Engineer: The target is a bacterial DUF6036 domain-containing protein, and the site is an exposed strand with the loops and helices beside it. Our minibinder has 64 residues.

Target sequence: MKLDKDFQDLLSVFNAHNVRYLVVGGMAFSFHAEPRGTKDADVWIEASRENGRAVYQALAEYGAPIAGIDPDEFLDGKTFFQFGVAPNRVDIMQAIEAVEFSEAWPRRQEGRSADGVSFHVISKEDLIVNKSAVGRLQDLADVERLRDFDD

Starting binder: MLEELVEEAEKLIEELSKKKEFKKKEIPYTVGAYKDEDGNTYTVSVQWSKKKKEFQLTIKKKLK

Backbone model:
């Protein structure tokens, strides 16, 4: 799976800091179904004190502009961040619709980029649940496509 | 409103990036903030990234 270098840098640093995260959204769709020309980098993190600290440290090493951010904002379950310069932005989310991180984590899939970077991906089943709950036309179309593919 | 703030931030990034003698510090510059109809707050800011050697945009959304 071909990923942008900037996103691979983020994933590499998250892996080095043992961050608990799941790639979701358009990149997860591309992993489970078929390539879609998305640049969106949607990352769902576990909202916990230990993981929030790891996320903050990893983002600092990656070079995200976090100097003015309270580290506790990465564990409050309420704060969403987008960092970067178009078209290379990353979304850091603490919640998604209809799926709990504690249940999705043990069901996670493992991906590997064309350049050899490993990453954690939401399961196909959890992605279907999430997109069905969000319910926009594109999300429901994605659900139908996901059901056509065996993993 | 969010789109307007993001466009303003991107213009600011372009302007600051052209200034050779501007002292670049990792202190965020808030472009704007607002609260939507559901009570969620949004903040758009610009900040120099020493590691990436560029100005970057941050959007923060905090749920009510």
């Amino acid at each position: 799976m071909k990923l942008d270098k900037d996103f691979q840098d983020l994933l590499s640093v998250f892996n080095a800091h043992n961050v608990r995260y799941l790639v979701v959204g358009g990149m997860a769709f591309s992993f489970h179904a078929e390539p879609r020309g998305t640049k969106d980098a949607d990352v769902w993190i576990e909202a916990s004190r230990e993981n929030g600290r790891a996320v903050y440290q990893a983002l600092a090493e990656y070079g995200a502009p976090i100097a003015g951010i309270d580290p506790d904002e990465f564990l409050d379950g309420k704060t969403f961040f987008q960092f970067g310069v178009a078209p290379n932005r990353v979304d850091i989310m603490q919640a998604i619709e209809a799926v709990e991180f504690s249940e999705a984590w043990p069901r996670r899939q493992e991906g590997r980029s064309a350049d050899g970077v490993s990453f954690h991906v939401i399961s196909k089943e959890d992605l279907i649940v999430n997109k069905s709950a969000v319910g926009r036309l594109q999300d429901l179309a994605d659900v139908e496509r996901l059901r056509d593919f065996d993993d | 409103m969010l789109e307007e703030l993001v466009e303003e931030a991107e213009k600011l990034i372009e302007e600051l990036s052209k200034k050779k003698e501007f002292k670049k510090k990792e202190i965020p510059y808030t472009v704007g903030a607002y609260k939507d109809e559901d009570g969620n707050t949004y903040t758009v800011s610009v900040q120099w990234s020493k590691k990436k050697k560029e100005f970057q945009l941050t959007i923060k959304k905090k749920l009510k």

Analyst: Every structure and binding effect we discuss is a computed prediction, not a measurement. The binder's third strand and tail pair backbone to backbone with target G84, Q82, F80 and K78. Its second strand and the following loop lie against target G63 and P65, and its helix reaches target R89. Each variant is compared with the parent, the best design so far.

Engineer: Binder L57 pairs its backbone with target G84. Could L57→Q give a tighter hold?

Analyst: No, the predicted hold stays similar, so the parent stands. Glutamine keeps the pairing, and binder Q56 adds a hydrogen bond to the backbone of target G84. A contact made through the main chain probably depends little on this side chain.

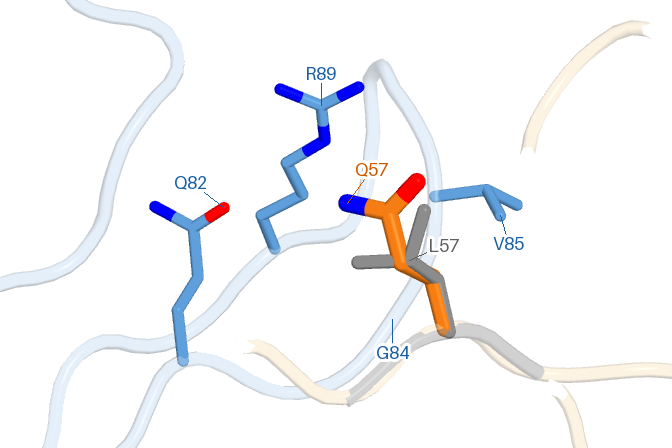
L57→Q is shown with the old side chain gray, the new one orange, and target Q82, G84, V85 and R89 blue. These views use one predicted model apiece and draw its polar contacts as dashes; only those that persist from model to model count as bonds in the text.

Engineer: Binder F55, on the same strand, only grazes target V85. Is F55→A a gain, a loss or neutral for binding?

Analyst: Neutral, as modelled, and it is not kept. Alanine also grazes V85. Nearby contacts shuffle, with binder K50 gaining a backbone bond to target G63 while binder K52 stops resting on target Y62 and G63. The ring seems dispensable.

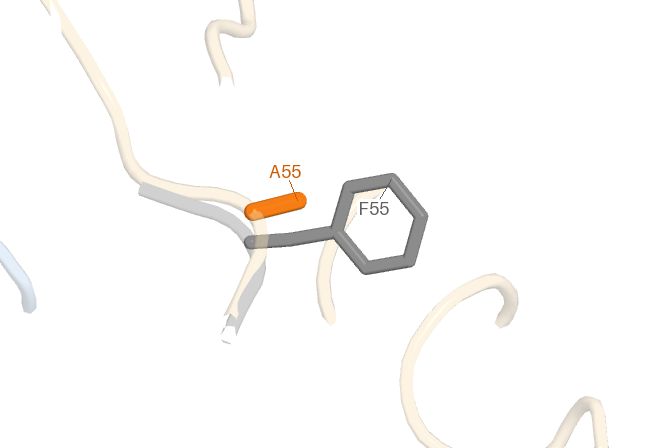
F55→A is shown, with no target residue close enough to draw.

Engineer: The binder's last residue, K64, brushes target K78. Would it bind better or worse after K64→E?

Analyst: Neither, binding is expected to be similar, and lysine stays. Binder K62 gains a salt bridge to target D76, but the glutamate hardly reaches K78, which may be why opposite charges bring no benefit.

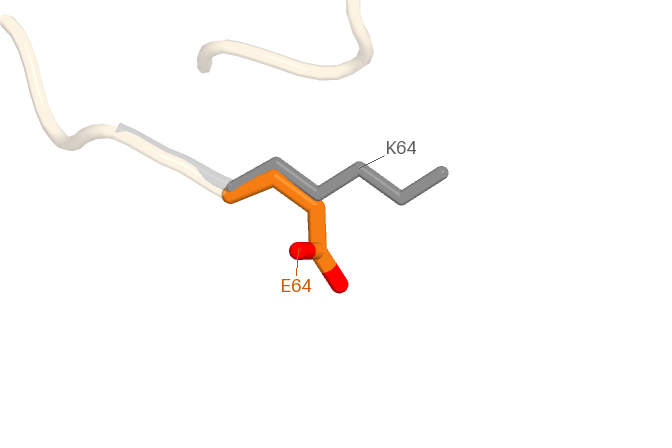
K64→E is shown, with no target residue in drawing range.

Engineer: Next door, binder L63 bonds to the backbone of target K78 and lies against K78 and F80. Would L63→A hurt the grip?

Analyst: Yes, it is predicted to weaken binding, so leucine stays. Alanine keeps the backbone bond but loses the packing, and binder K61 settling against F80 does not compensate. Leucine's length probably helps cover the aromatic ring and the lysine's hydrocarbon stem.

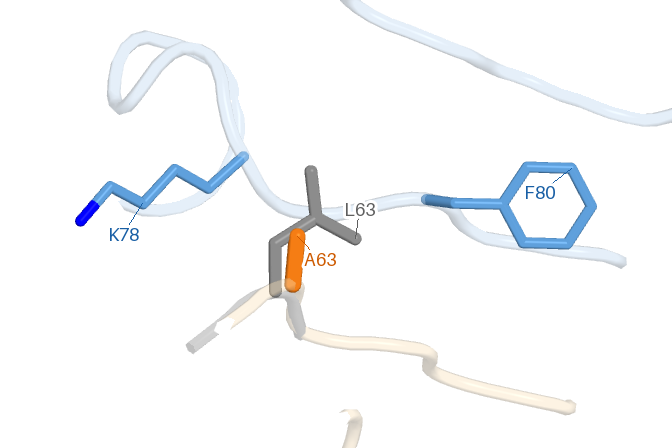
L63→A is shown beside target K78 and F80.

Engineer: In the binder's helix, E10 forms a salt bridge with target R89. Could E10→K tighten the hold?

Analyst: No, the computed hold is looser, and the variant is dropped. The bridge disappears and lysine merely skims target V85, although binder L57 now leans on that valine. Placing a positive charge near arginine, with little new contact in return, is the likely cost.

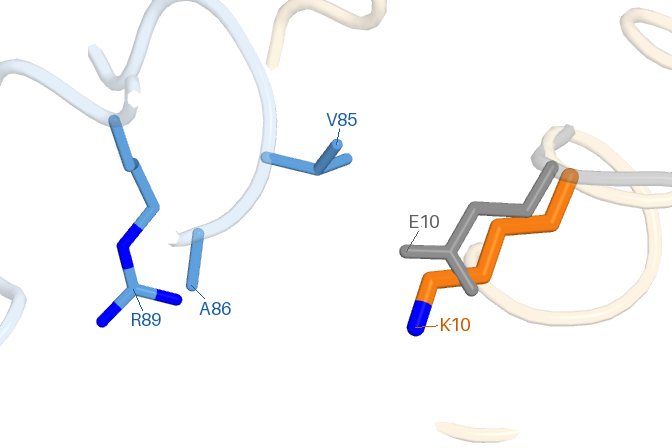
E10→K is shown with target V85, A86 and R89.

Engineer: Back to binder K64 and its faint contact with target K78. How would you label K64→N: gain, loss or neutral?

Analyst: Neutral in the prediction, leaving the parent unchanged. Asparagine is just as marginal a neighbour. Positive, negative and uncharged residues fare alike, suggesting that this terminal side chain contributes little.

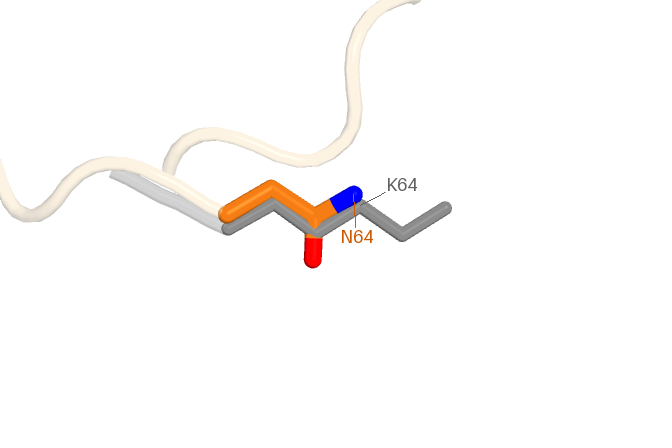
K64→N is shown, with no target residue near enough to include.

Engineer: Binder K20 sits in a loop with no lasting target contact. Is binding better or worse after K20→E?

Analyst: Better, by prediction, and this becomes the parent. Glutamate has no stable contact either, though binder Q56 gains a hydrogen bond to the backbone of target G84. That bond also appears with L57→Q without benefit, so the contacts do not explain the gain. A longer-range charge effect is possible.

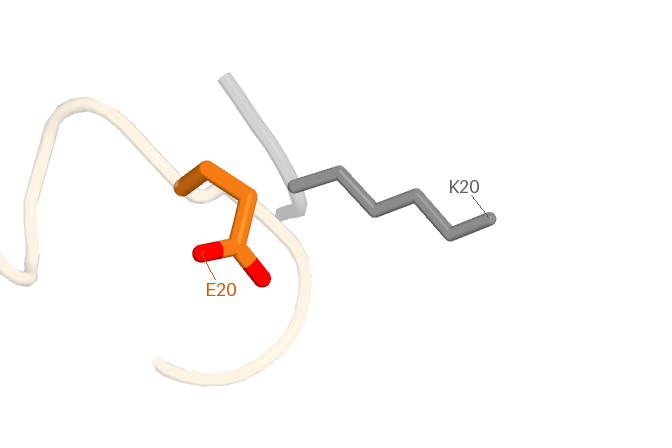
K20→E is shown, with the target too distant to draw.

Engineer: Binder I59, in the third strand, pairs backbones with target Q82 and also rests against it. Would I59→V hurt the grip?

Analyst: No, binding is expected to hold steady, and isoleucine stays. The shorter valine loses the packing but retains the backbone bond, which appears to be the more important part.

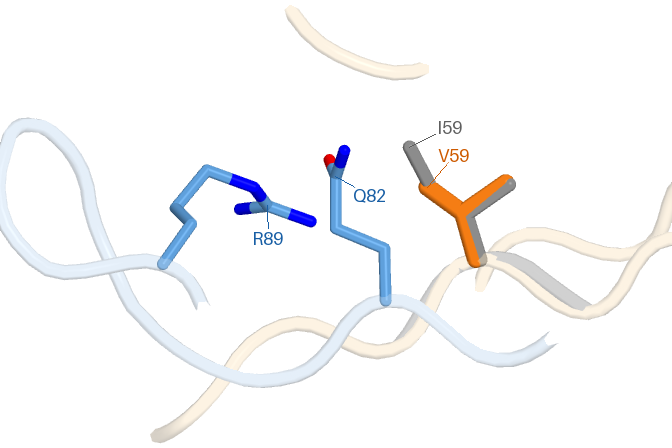
I59→V is shown near target Q82 and R89.

Engineer: Binder K51, in the loop between the second and third strands, lies against target G63. Could K51→N give a tighter hold?

Analyst: No, the modelled hold loosens, so lysine stays. Asparagine still meets G63 and even adds a hydrogen bond to the backbone of target E61. The contacts leave this loss unexplained.

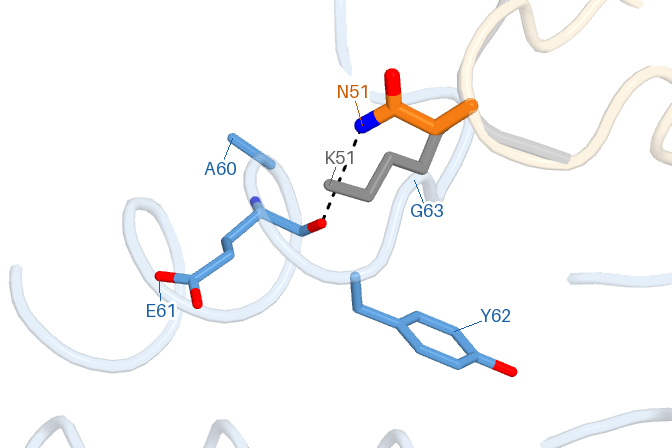
K51→N is shown with target A60, E61, Y62 and G63.

Engineer: Take binder F55 again, at the fringe of target V85. Is F55→D a gain, a loss or neutral?

Analyst: A large predicted loss, and it is discarded. Aspartate still grazes V85, but the salt bridge from binder E10 to target R89 is gone. Since alanine is tolerated, losing the ring is unlikely to be the cause. Aspartate's charge and poor fit to strands may unsettle this part of the binder.

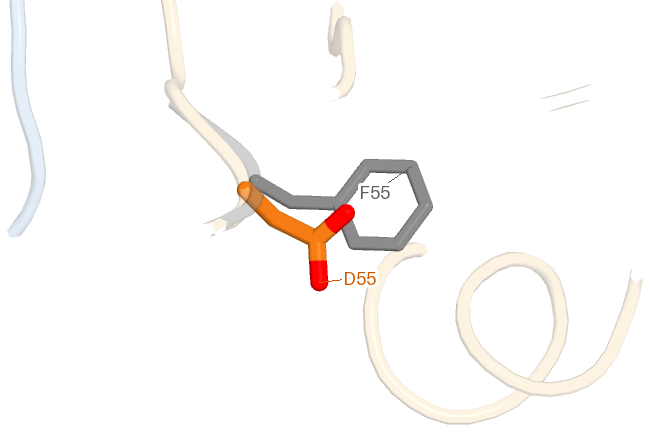
F55→D is shown, with no target residue in drawing range.

Engineer: Binder V6, in the helix, just reaches target R89. Would binding be better or worse after V6→I?

Analyst: Neither, it is computed to be similar, so valine remains. Isoleucine has the same glancing contact, and its extra carbon apparently finds nothing to fill.

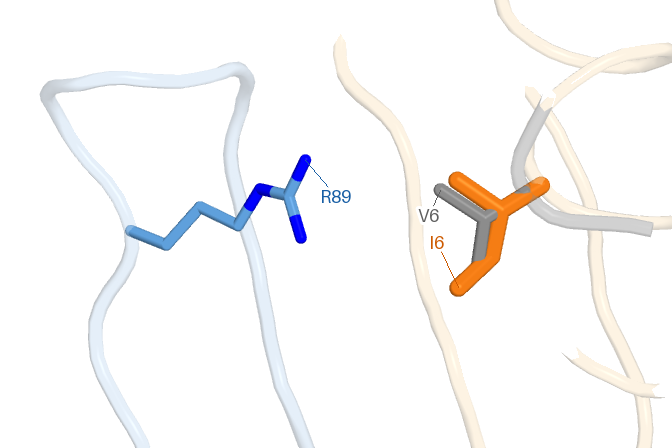
V6→I is shown beside target R89.

Engineer: The parent still has its salt bridge from E10 to target R89. Would E10→Y hurt the grip?

Analyst: No, it is predicted to improve it, and Y10 joins E20 in the parent. Tyrosine gives up the bridge, lies against target V85 and hydrogen-bonds to the backbone of target A86, while binder Q56 loses its bond to target G84. The bridge thus seems replaceable when a ring and hydroxyl offer contacts that lysine does not.

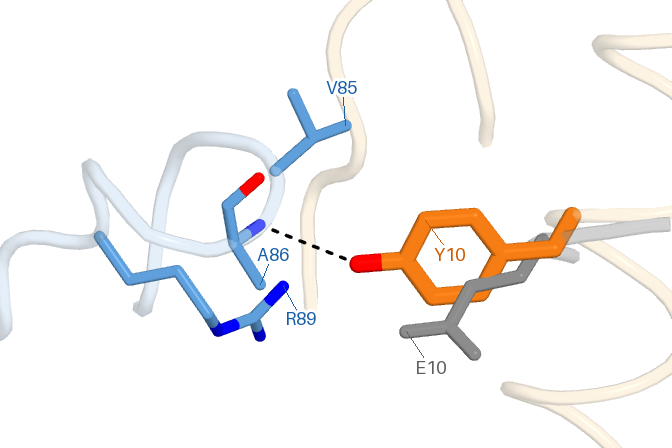
E10→Y is shown with target V85, A86 and R89.

Engineer: In this parent, I59 still pairs with and rests on target Q82. Could I59→V tighten the hold now?

Analyst: No, the predicted hold stays similar, and it is not adopted. This time valine keeps both kinds of contact, and binder K62 gains a salt bridge to target D76. Both branched side chains suit a strand, which probably makes them interchangeable here.

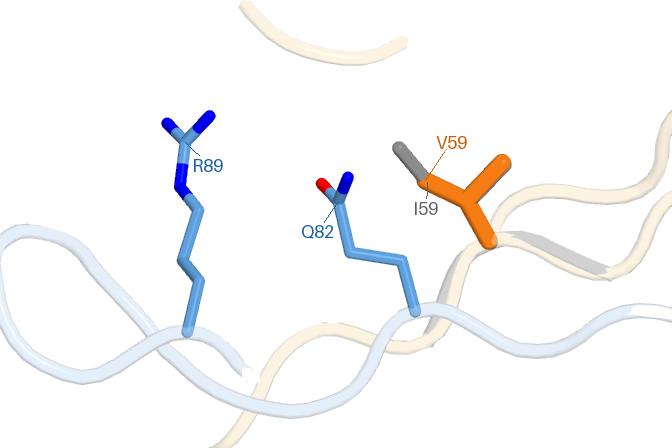
I59→V is shown with target Q82 and R89.

Engineer: Binder L57 has its backbone bond to target G84. Label L57→M as gain, loss or neutral.

Analyst: Neutral, as computed, so the parent stands. Methionine preserves the pairing, and binder T58 gains a hydrogen bond to the backbone of target P65. As with glutamine, the main chain seems to do the work.

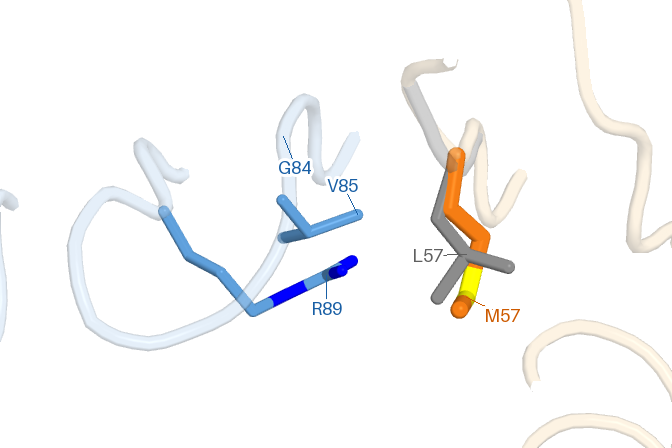
L57→M is shown near target G84, V85 and R89.

Engineer: Binder Q56, in the third strand, sits against target P65. Better or worse after Q56→D?

Analyst: Worse, the prediction says, and glutamine stays. Aspartate leaves P65 and only brushes target G84 and V85. Binder Y10 and S49 lose their hydrogen bonds to the target, and binder K52 loses its salt bridge to target D6, despite new contacts from binder P28 and K50. A shorter, charged side chain probably fits this largely nonpolar spot poorly.

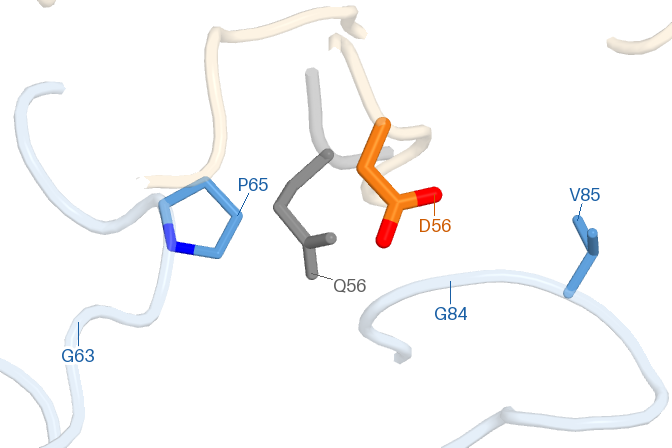
Q56→D is shown among target G63, P65, G84 and V85.

Engineer: Would L57→I, at the binder position paired with target G84, hurt the grip?

Analyst: No, modelled binding holds steady, and leucine remains. Isoleucine keeps the backbone bond and adds packing against target V85, apparently too little to matter.

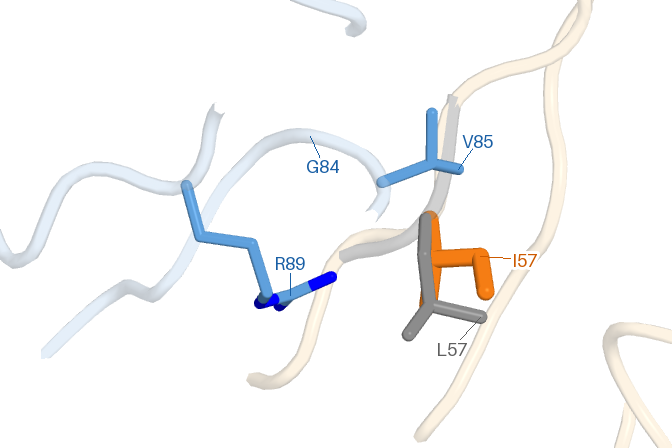
L57→I is shown with target G84, V85 and R89.

Engineer: Binder S49, in the second strand, hydrogen-bonds to the backbone of target G63. Could S49→V give a tighter hold?

Analyst: Yes, a tighter predicted hold, and V49 enters the parent. Valine trades that bond for packing against target G63 and P65. Binder Q47 and K51 gain hydrogen bonds to the backbones of target P65 and E61 respectively, and binder P28 meets target G68, though binder K52 loses its packing. Glycine and proline present a fairly nonpolar surface that likely suits valine, which also favors strands.

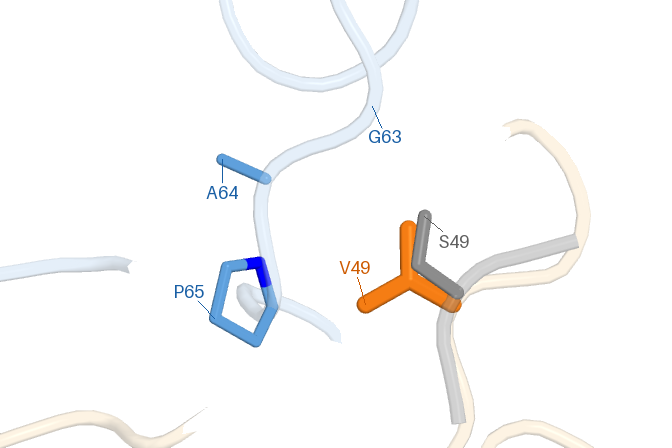
S49→V is shown beside target G63, A64 and P65.

Engineer: Binder Q56 now nestles against target P65, G84 and V85. Is Q56→W a gain, a loss or neutral?

Analyst: A large loss in predicted binding, so it is rejected. Tryptophan keeps those neighbours and adds target Y62 and F83. However, binder Q47 loses its hydrogen bonds to the backbones of target P65 and I66, and binder P28 leaves target G68. The bulky ring may wedge that target loop away from the binder.

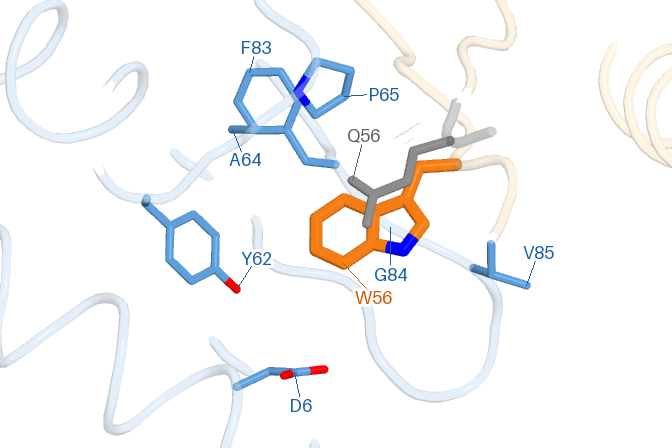
Q56→W is shown among target D6, Y62, A64, P65, F83, G84 and V85.

Engineer: Which design comes out best overall?

Analyst: The one carrying the substitutions K20→E, E10→Y and S49→V. It is predicted to bind far better than the start, and its interface is modelled with confidence.

Final binder: MLEELVEEAYKLIEELSKKEEFKKKEIPYTVGAYKDEDGNTYTVSVQWVKKKKEFQLTIKKKLK

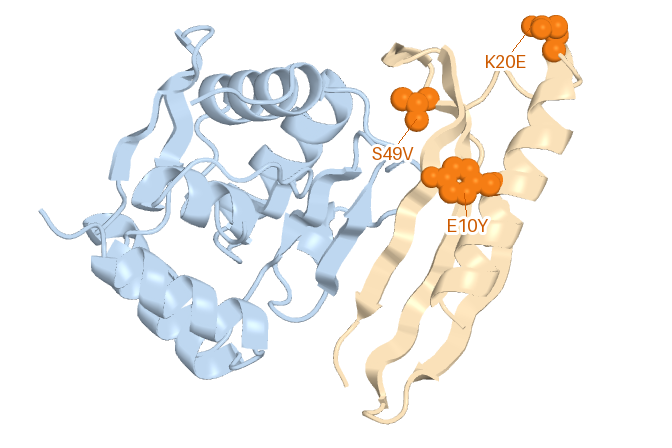
The whole final complex is shown with the target pale blue, the binder pale orange and the side chains that differ from the start as orange spheres.

Engineer: What does this target want from a binder?

Analyst: The predictions favor backbone pairing from binder positions 57, 59, 61 and 63 to target G84, Q82, F80 and K78. Positions 57 and 59 tolerate the substitutions tried, while 63 does better with leucine than alanine against target K78 and F80.

On either side, they favor tyrosine at binder position 10 for target V85 and A86, a small nonpolar valine at 49 for target G63 and P65, and a medium-sized, uncharged glutamine at 56. Lysine at 51 and glutamate at 20 are preferred for unclear reasons. The final model also has binder Q47 bonding to the target backbone from P65 to A67, and salt bridges from binder K52 and K60 to target D6 and E73, though no variant substitutes those residues.

The changes at peripheral binder positions 6 and 64 make little difference. The predictions argue against lysine at 10, asparagine at 51, alanine at 63 and aspartate at 56, and most strongly against aspartate at 55 and tryptophan at 56, where extra local contact comes at the expense of the neighbouring interface.